# Substitutions in a minibinder against a tetratricopeptide repeat protein

Target, a tetratricopeptide repeat protein: MKWFVTLQTKIKGRFFKSNLKEVNLEKGKQLYLTSRFKEAILHLDNAANSEFDSTVYELRASCFQKLDYHYKAIEDFDKVIEFNPLEFSYYYSRAVSKKAVFDFTGQIEDLHNCIHYYKKNKNIEIGLLKTVETDLITAGNHIEKLKKNIGSFQNASYLEIKALLNDCLQQIKKIKPQTNKLRTAVRQIKTKVSTSN

Starting binder: MTEEEVFEEMAEYGFSPDAVSYNPETGRFSIDEAAPERLERLAAAAGSELEAQELIILFNLWNSLVALRALEAYER

All structures here were predicted, and every effect on binding was computed from them rather than measured.

## 1. I31L and L68I

The first variant combined I31L and L68I. It scored above the starting binder and became the current lead.

On the binder's second strand, I31 had made no lasting target contact. L31 packed against the target's F153 and formed backbone hydrogen bonds with F153 and Q154, while the binder's V20 also reached F153. In helix 3, I68 kept leucine's contact with the target's I161. Better engagement of the target loop may explain the gain, although neither substitution was tested alone.

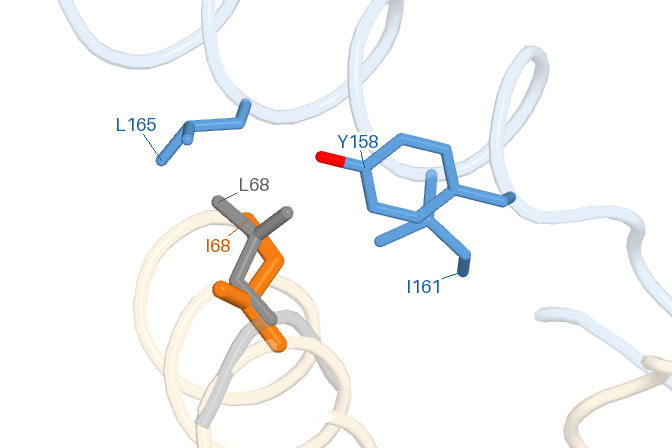
L68I near target residues Y158, I161 and L165, with the old side chain gray, the new one orange and the target's residues blue. These views use one predicted model apiece and draw its polar contacts as dashes; the text counts only contacts that most of the models share.

## 2. F29Y, D32A and L61V

Together, F29Y, D32A and L61V were expected to reduce affinity, so the current lead stayed.

The binder's F29, on strand 2, had packed against target F153, S157, Y158 and I161, with backbone hydrogen bonds to N155 and A156. In a shifted pose, Y29 kept only F153 and bonded to Q154 instead. This site may be sensitive to side-chain shape. In helix 3, V61 retained target C168 and L169 and added L165, while binder loop position 32 had no stable contact either way.

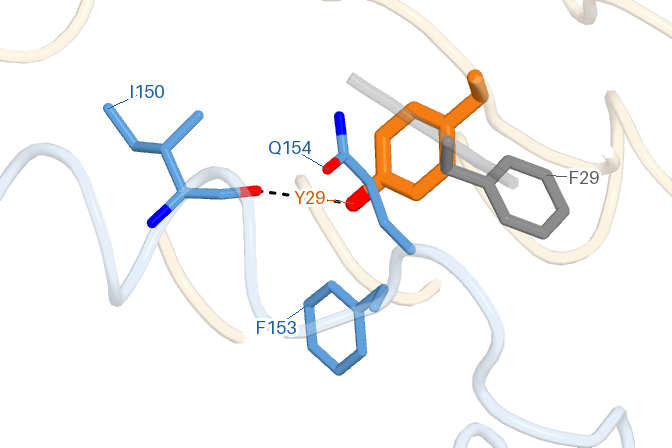
F29Y with target residues I150, F153 and Q154.

## 3. M1P, S30I and E49D

The variant carrying M1P, S30I and E49D scored far below the current lead.

No reliable binding pose emerged. Beforehand, the binder's terminal M1 had rested on target K176, S30 in strand 2 had hydrogen-bonded to the backbone of target N155, and E49 in helix 3 had grazed target T105. Isoleucine lacks serine's hydroxyl and is bulkier, but the cause of the drop remained unclear.

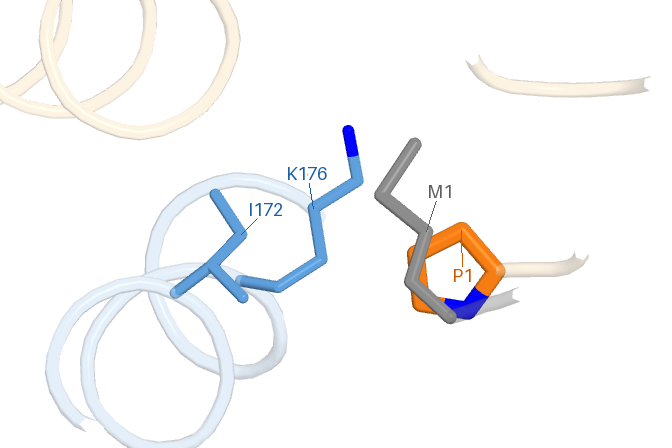
M1P beside target residues I172 and K176.

## 4. S48V and N63G

Pairing S48V with N63G was expected to reduce affinity sharply.

The prediction could not place this variant with confidence. The binder's loop residue S48 had only brushed target L182, whereas N63 in helix 3 had packed against target F153. Glycine offers no side chain for packing and tends to destabilize helices, which may have mattered, though valine could also have strained the loop.

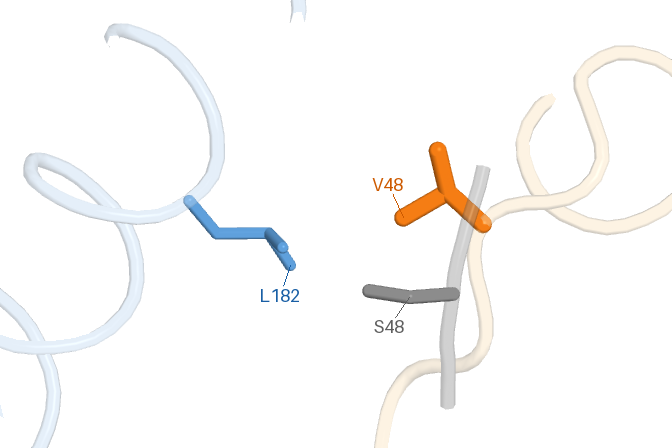
S48V next to the target's L182.

## 5. L39I and S64A

With L39I and S64A, the binder scored above the current lead and replaced it.

In helix 2, I39 preserved the contact with target I150. In helix 3, S64 had touched target L165, and A64 reached both L164 and L165. Alanine favors helices and spares a hydroxyl from lying against leucines, a plausible benefit. The binder's A52 and I56 also gained target L146, and its E40 gained K147, although its L50 lost T179.

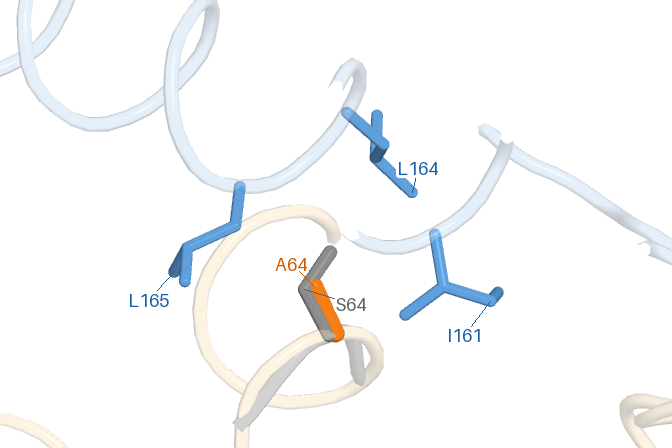
S64A with target residues I161, L164 and L165.

## 6. E33P, I56L and I68L

The substitutions E33P, I56L and I68L were expected to reduce affinity and were not kept.

In helix 3, the binder's I56 had packed against target L146, N149 and I150, but L56 held only I150, suggesting that isoleucine's shape fitted better. Restoring leucine at binder position 68 kept target I161 and exchanged L165 for Y158 and K162. P33, in helix 2, skimmed target Q154, where glutamate had made no consistent contact.

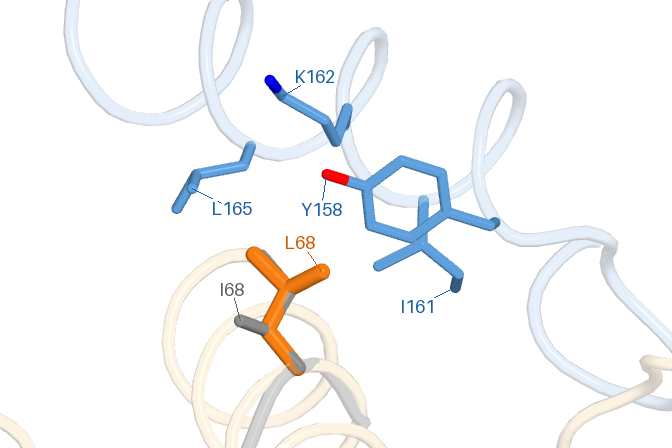
I68L among target residues Y158, I161, K162 and L165.

## 7. L50M, Q53I and E54R

Three helix 3 substitutions, L50M, Q53I and E54R, gave a variant that scored below the current lead.

The binder's E54 had formed salt bridges with target K176 and R183 and a hydrogen bond with T179. R54 lost all of these and touched only I175, probably because a positive charge suits that basic patch poorly. The pose moved, with binder M50 leaving target I175 for D103 and binder I53 packing against target F102, F104 and L146.

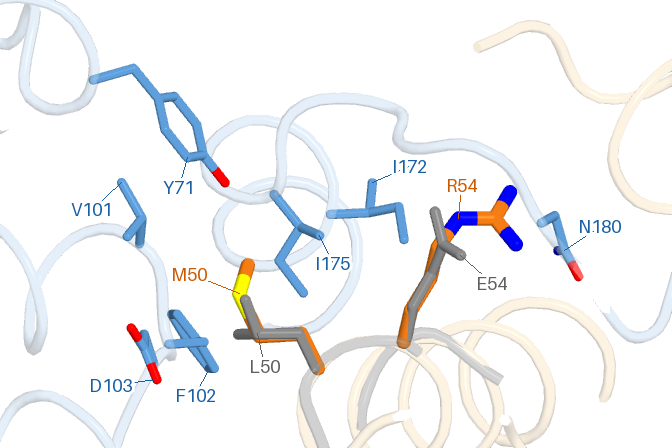
E54R and L50M, with target residues including F102, D103, I172 and I175.

## 8. S30G and E33P

S30G together with E33P was expected to reduce affinity greatly.

The binder's S30 had hydrogen-bonded to target Q154 and the backbone of N155, whereas G30 merely grazed F153. Its neighbor F29 also lost a backbone bond to target N155. Position 33 had no persistent target contact before or after, but proline restricts the backbone and might have disturbed helix 2 indirectly. The contacts could not apportion the loss.

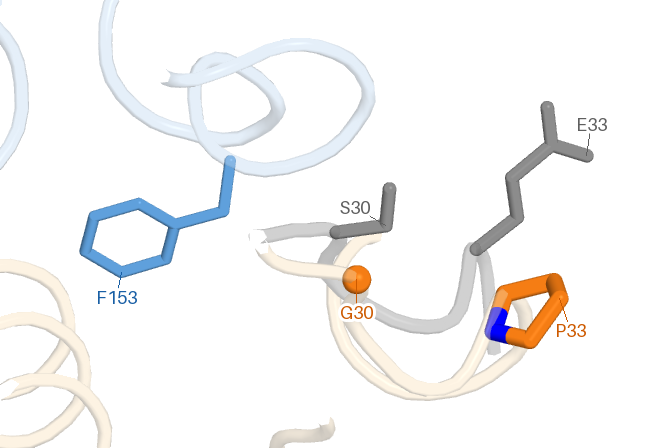
S30G and E33P with the target's F153.

## 9. L61E and L65Q

Introducing L61E and L65Q into helix 3 left the binder scoring far below the current lead.

The complex no longer had a dependable predicted arrangement. The binder's L61 had covered target C168 and L169, and its L65 had covered the target's own L165. Burying charged or polar groups against such a nonpolar surface costs them their bonds to water, a likely reason for the drop.

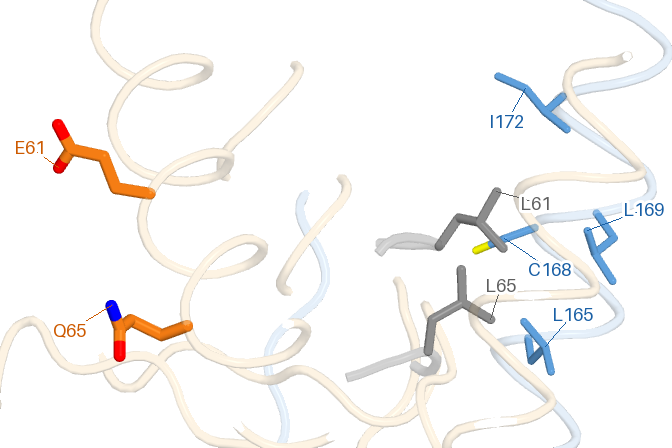
L61E and L65Q facing target residues L165, C168, L169 and I172.

## 10. S30G, P36A and E49P

The combination of S30G, P36A and E49P was expected to enhance affinity and was carried forward as the current lead.

Near the start of helix 3, where proline is often tolerated, P49 packed against target T105; glutamate had only skimmed F102 and K145. The binder's Q53 gained hydrogen bonds to the backbone of target F102 and F104, and its L50 regained T179. In helix 2, A36 lightly touched target I150, much as proline had.

G30 again gave up serine's hydrogen bonds, so these were dispensable here, and glycine alone seems unlikely to explain variant 8. Better seating of helix 3 may have outweighed the losses along the target loop.

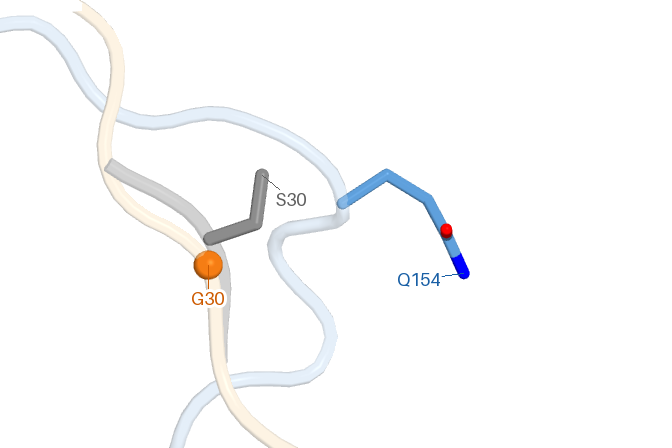
S30G beside the target's Q154.

## 11. F29A and N60S

A variant with F29A and N60S scored far below the current lead.

Both side chains became smaller. The binder's F29 had packed against target S157, Y158 and I161, with a backbone bond to A156, but A29 only brushed F153. In helix 3, N60 had hydrogen-bonded to the backbone of target L146 and packed against L164. S60 lost both contacts, perhaps because it was too short to reach.

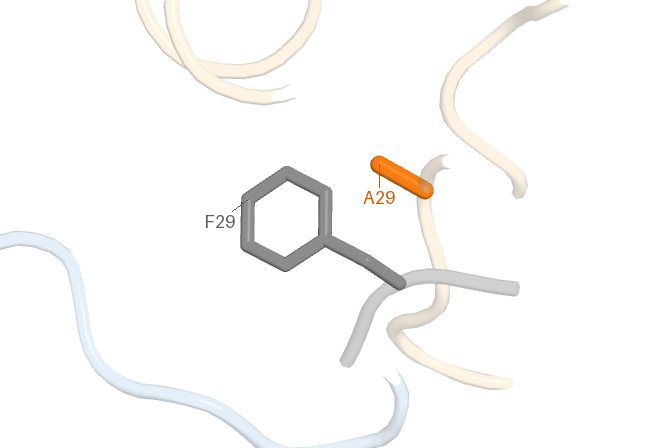
F29A, with no target residue near enough to be drawn.

## 12. I39V, E51Q and E54H

Combining I39V, E51Q and E54H was expected to reduce affinity by a wide margin.

The modelling found no trustworthy pose. The binder's E51 had formed a salt bridge with target R183, and its E54 with both K176 and R183. Glutamine and histidine removed both negative charges, probably leaving that patch without partners. V39 also offered less bulk where isoleucine had met target I150.

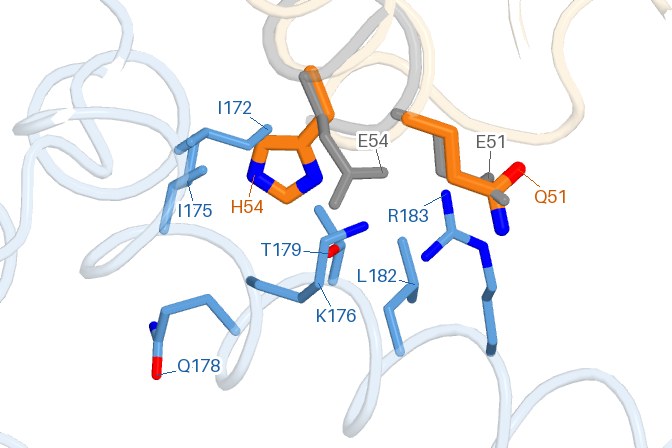
E54H and E51Q near target residues including K176, T179, L182 and R183.

## 13. L58H, F59R and L61F

With L58H, F59R and L61F in helix 3, the variant scored far below the current lead.

It adopted a different pose. The binder's F59 had packed against target I150, but the charged R59 found no lasting partner. H58 pressed on target I172, which leucine had only grazed, and F61 added target L165 and I172 to C168 and L169. These extra contacts brought no net benefit, possibly because the rings displaced the helix.

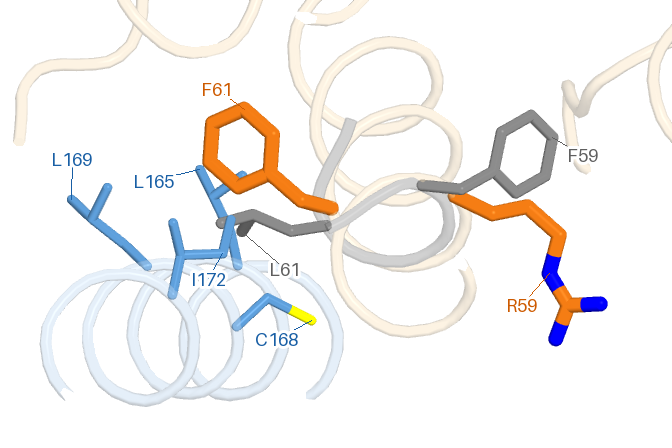
L61F and F59R with target residues L165, C168, L169 and I172.

## 14. F29I and E54D

F29I and E54D were jointly expected to cause a large reduction in affinity.

The binder's placement became uncertain. Isoleucine kept position 29 nonpolar but lacked the flat ring that had met target Y158 and I161. Aspartate kept the charge at binder position 54 but, being one carbon shorter, may have struggled to reach target K176, T179 and R183. Either change could have been responsible.

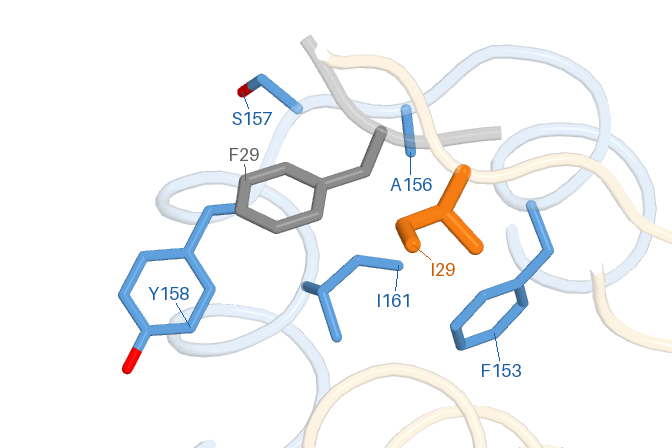
F29I with target residues F153, A156, S157, Y158 and I161.

## 15. F29W and I57V

The variant pairing F29W with I57V scored far below the current lead.

The binder's W29 packed against target F153 and I161 but lost S157, Y158 and the backbone bond to A156. Its neighbor R28 lost target N155 and A156, suggesting that the larger ring unsettled the strand. In helix 3, the shorter V57 kept target L146, C168, Q171 and I172 but no longer reached I175.

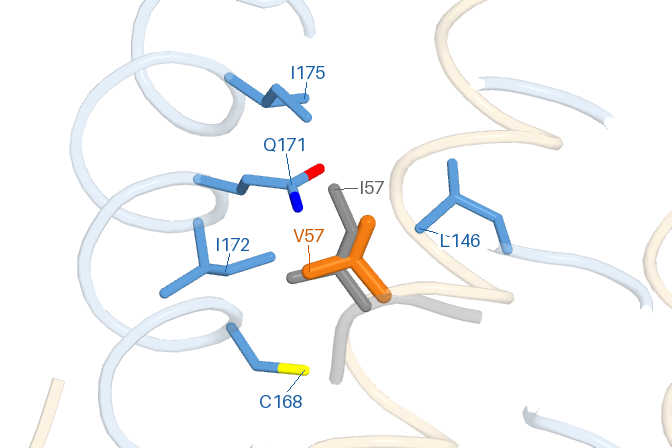
I57V among target residues L146, C168, Q171, I172 and I175.

## 16. E51D and A67G

Making E51D and A67G in helix 3 was expected to reduce affinity markedly.

No convincing pose was obtained. The binder's E51 had packed against target L182 while pairing with R183, and aspartate may have been too short for both roles. Glycine at binder position 67 removed the methyl group that had touched target I161 and may also have loosened the helix.

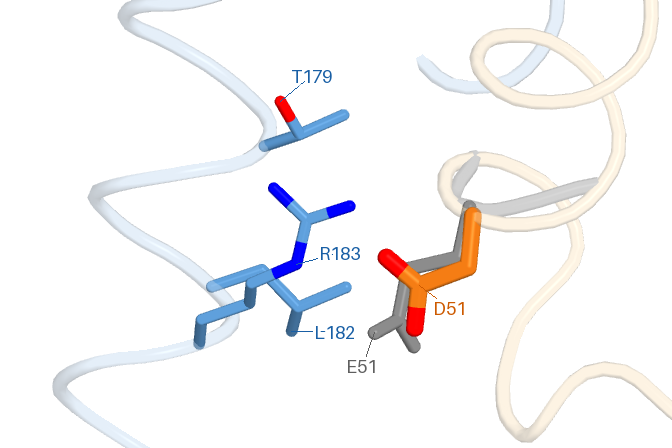
E51D near target residues T179, L182 and R183.

## 17. L31V and I56V

Two valine substitutions, L31V and I56V, scored far below the current lead.

The binder's I56 had packed against target L146 and I150. V56 kept I150 and added N149 but lost L146, as leucine had in variant 6. Binder position 31 touched the target only lightly either way. The pose also slid, separating binder P49 from target T105 and breaking the bond from binder Q53 to target F102. Poorer packing at position 56 may have contributed.

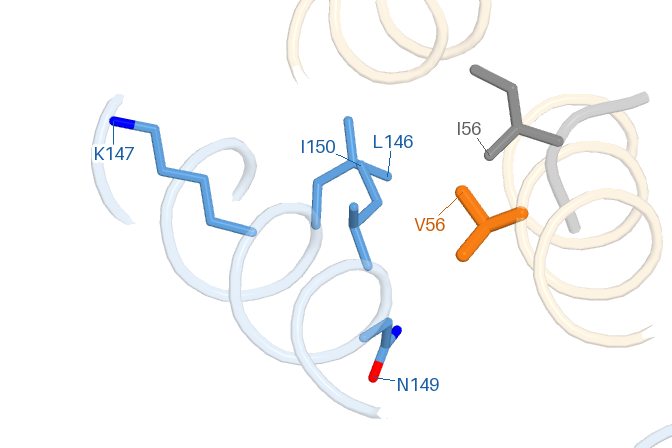
I56V with target residues L146, K147, N149 and I150.

## The resulting design

Variant 10 was the best overall, scoring far above the starting binder with a confidently predicted interface. It carried S30G, I31L, P36A, L39I, E49P, S64A and L68I.

Final binder: MTEEEVFEEMAEYGFSPDAVSYNPETGRFGLDEAAAERIERLAAAAGSPLEAQELIILFNLWNALVAIRALEAYER

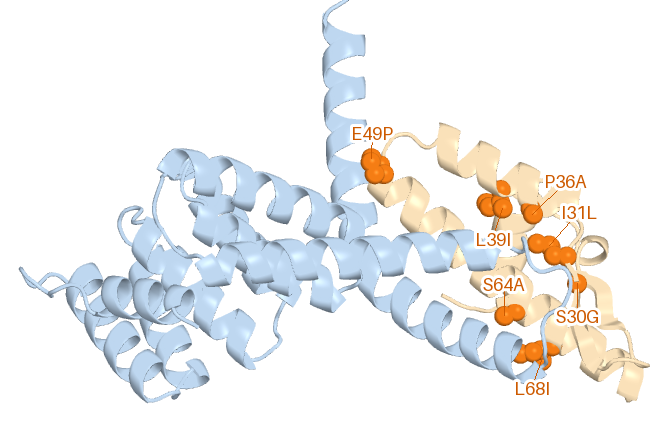
The whole final complex, with the target pale blue, the binder pale orange and side chains that differ from the start as orange spheres.

## What the predictions favor

Because substitutions came in groups, preferences at single positions are inferences. The predictions favor a largely nonpolar face on binder helix 3: I56 against target L146 and I150, I57 reaching from L146 to I175, L61 against C168 and L169, A64 and L65 against L165, and A67 and I68 against I161. The binder's I39 and F59 further cover target I150.

They also favor well-placed polar groups. Binder glutamates 51 and 54 supply charge and reach for the target's K176 and R183 patch. Beside P49, the binder's Q53 bonds to the target backbone at F102, F104 and T105, and its N60 does so at L146. On strand 2, R28 pairs with target E160, while F29 packs against Y158 and I161; every variant replacing that phenylalanine scored lower.

The predictions argue against neutralizing, reversing or shortening the two glutamates, putting polar residues on the nonpolar face, or introducing glycine within helix 3. Even conservative changes at binder positions 56, 57 and 61 appeared only in lower-scoring variants, suggesting that shape matters here as well as hydrophobicity.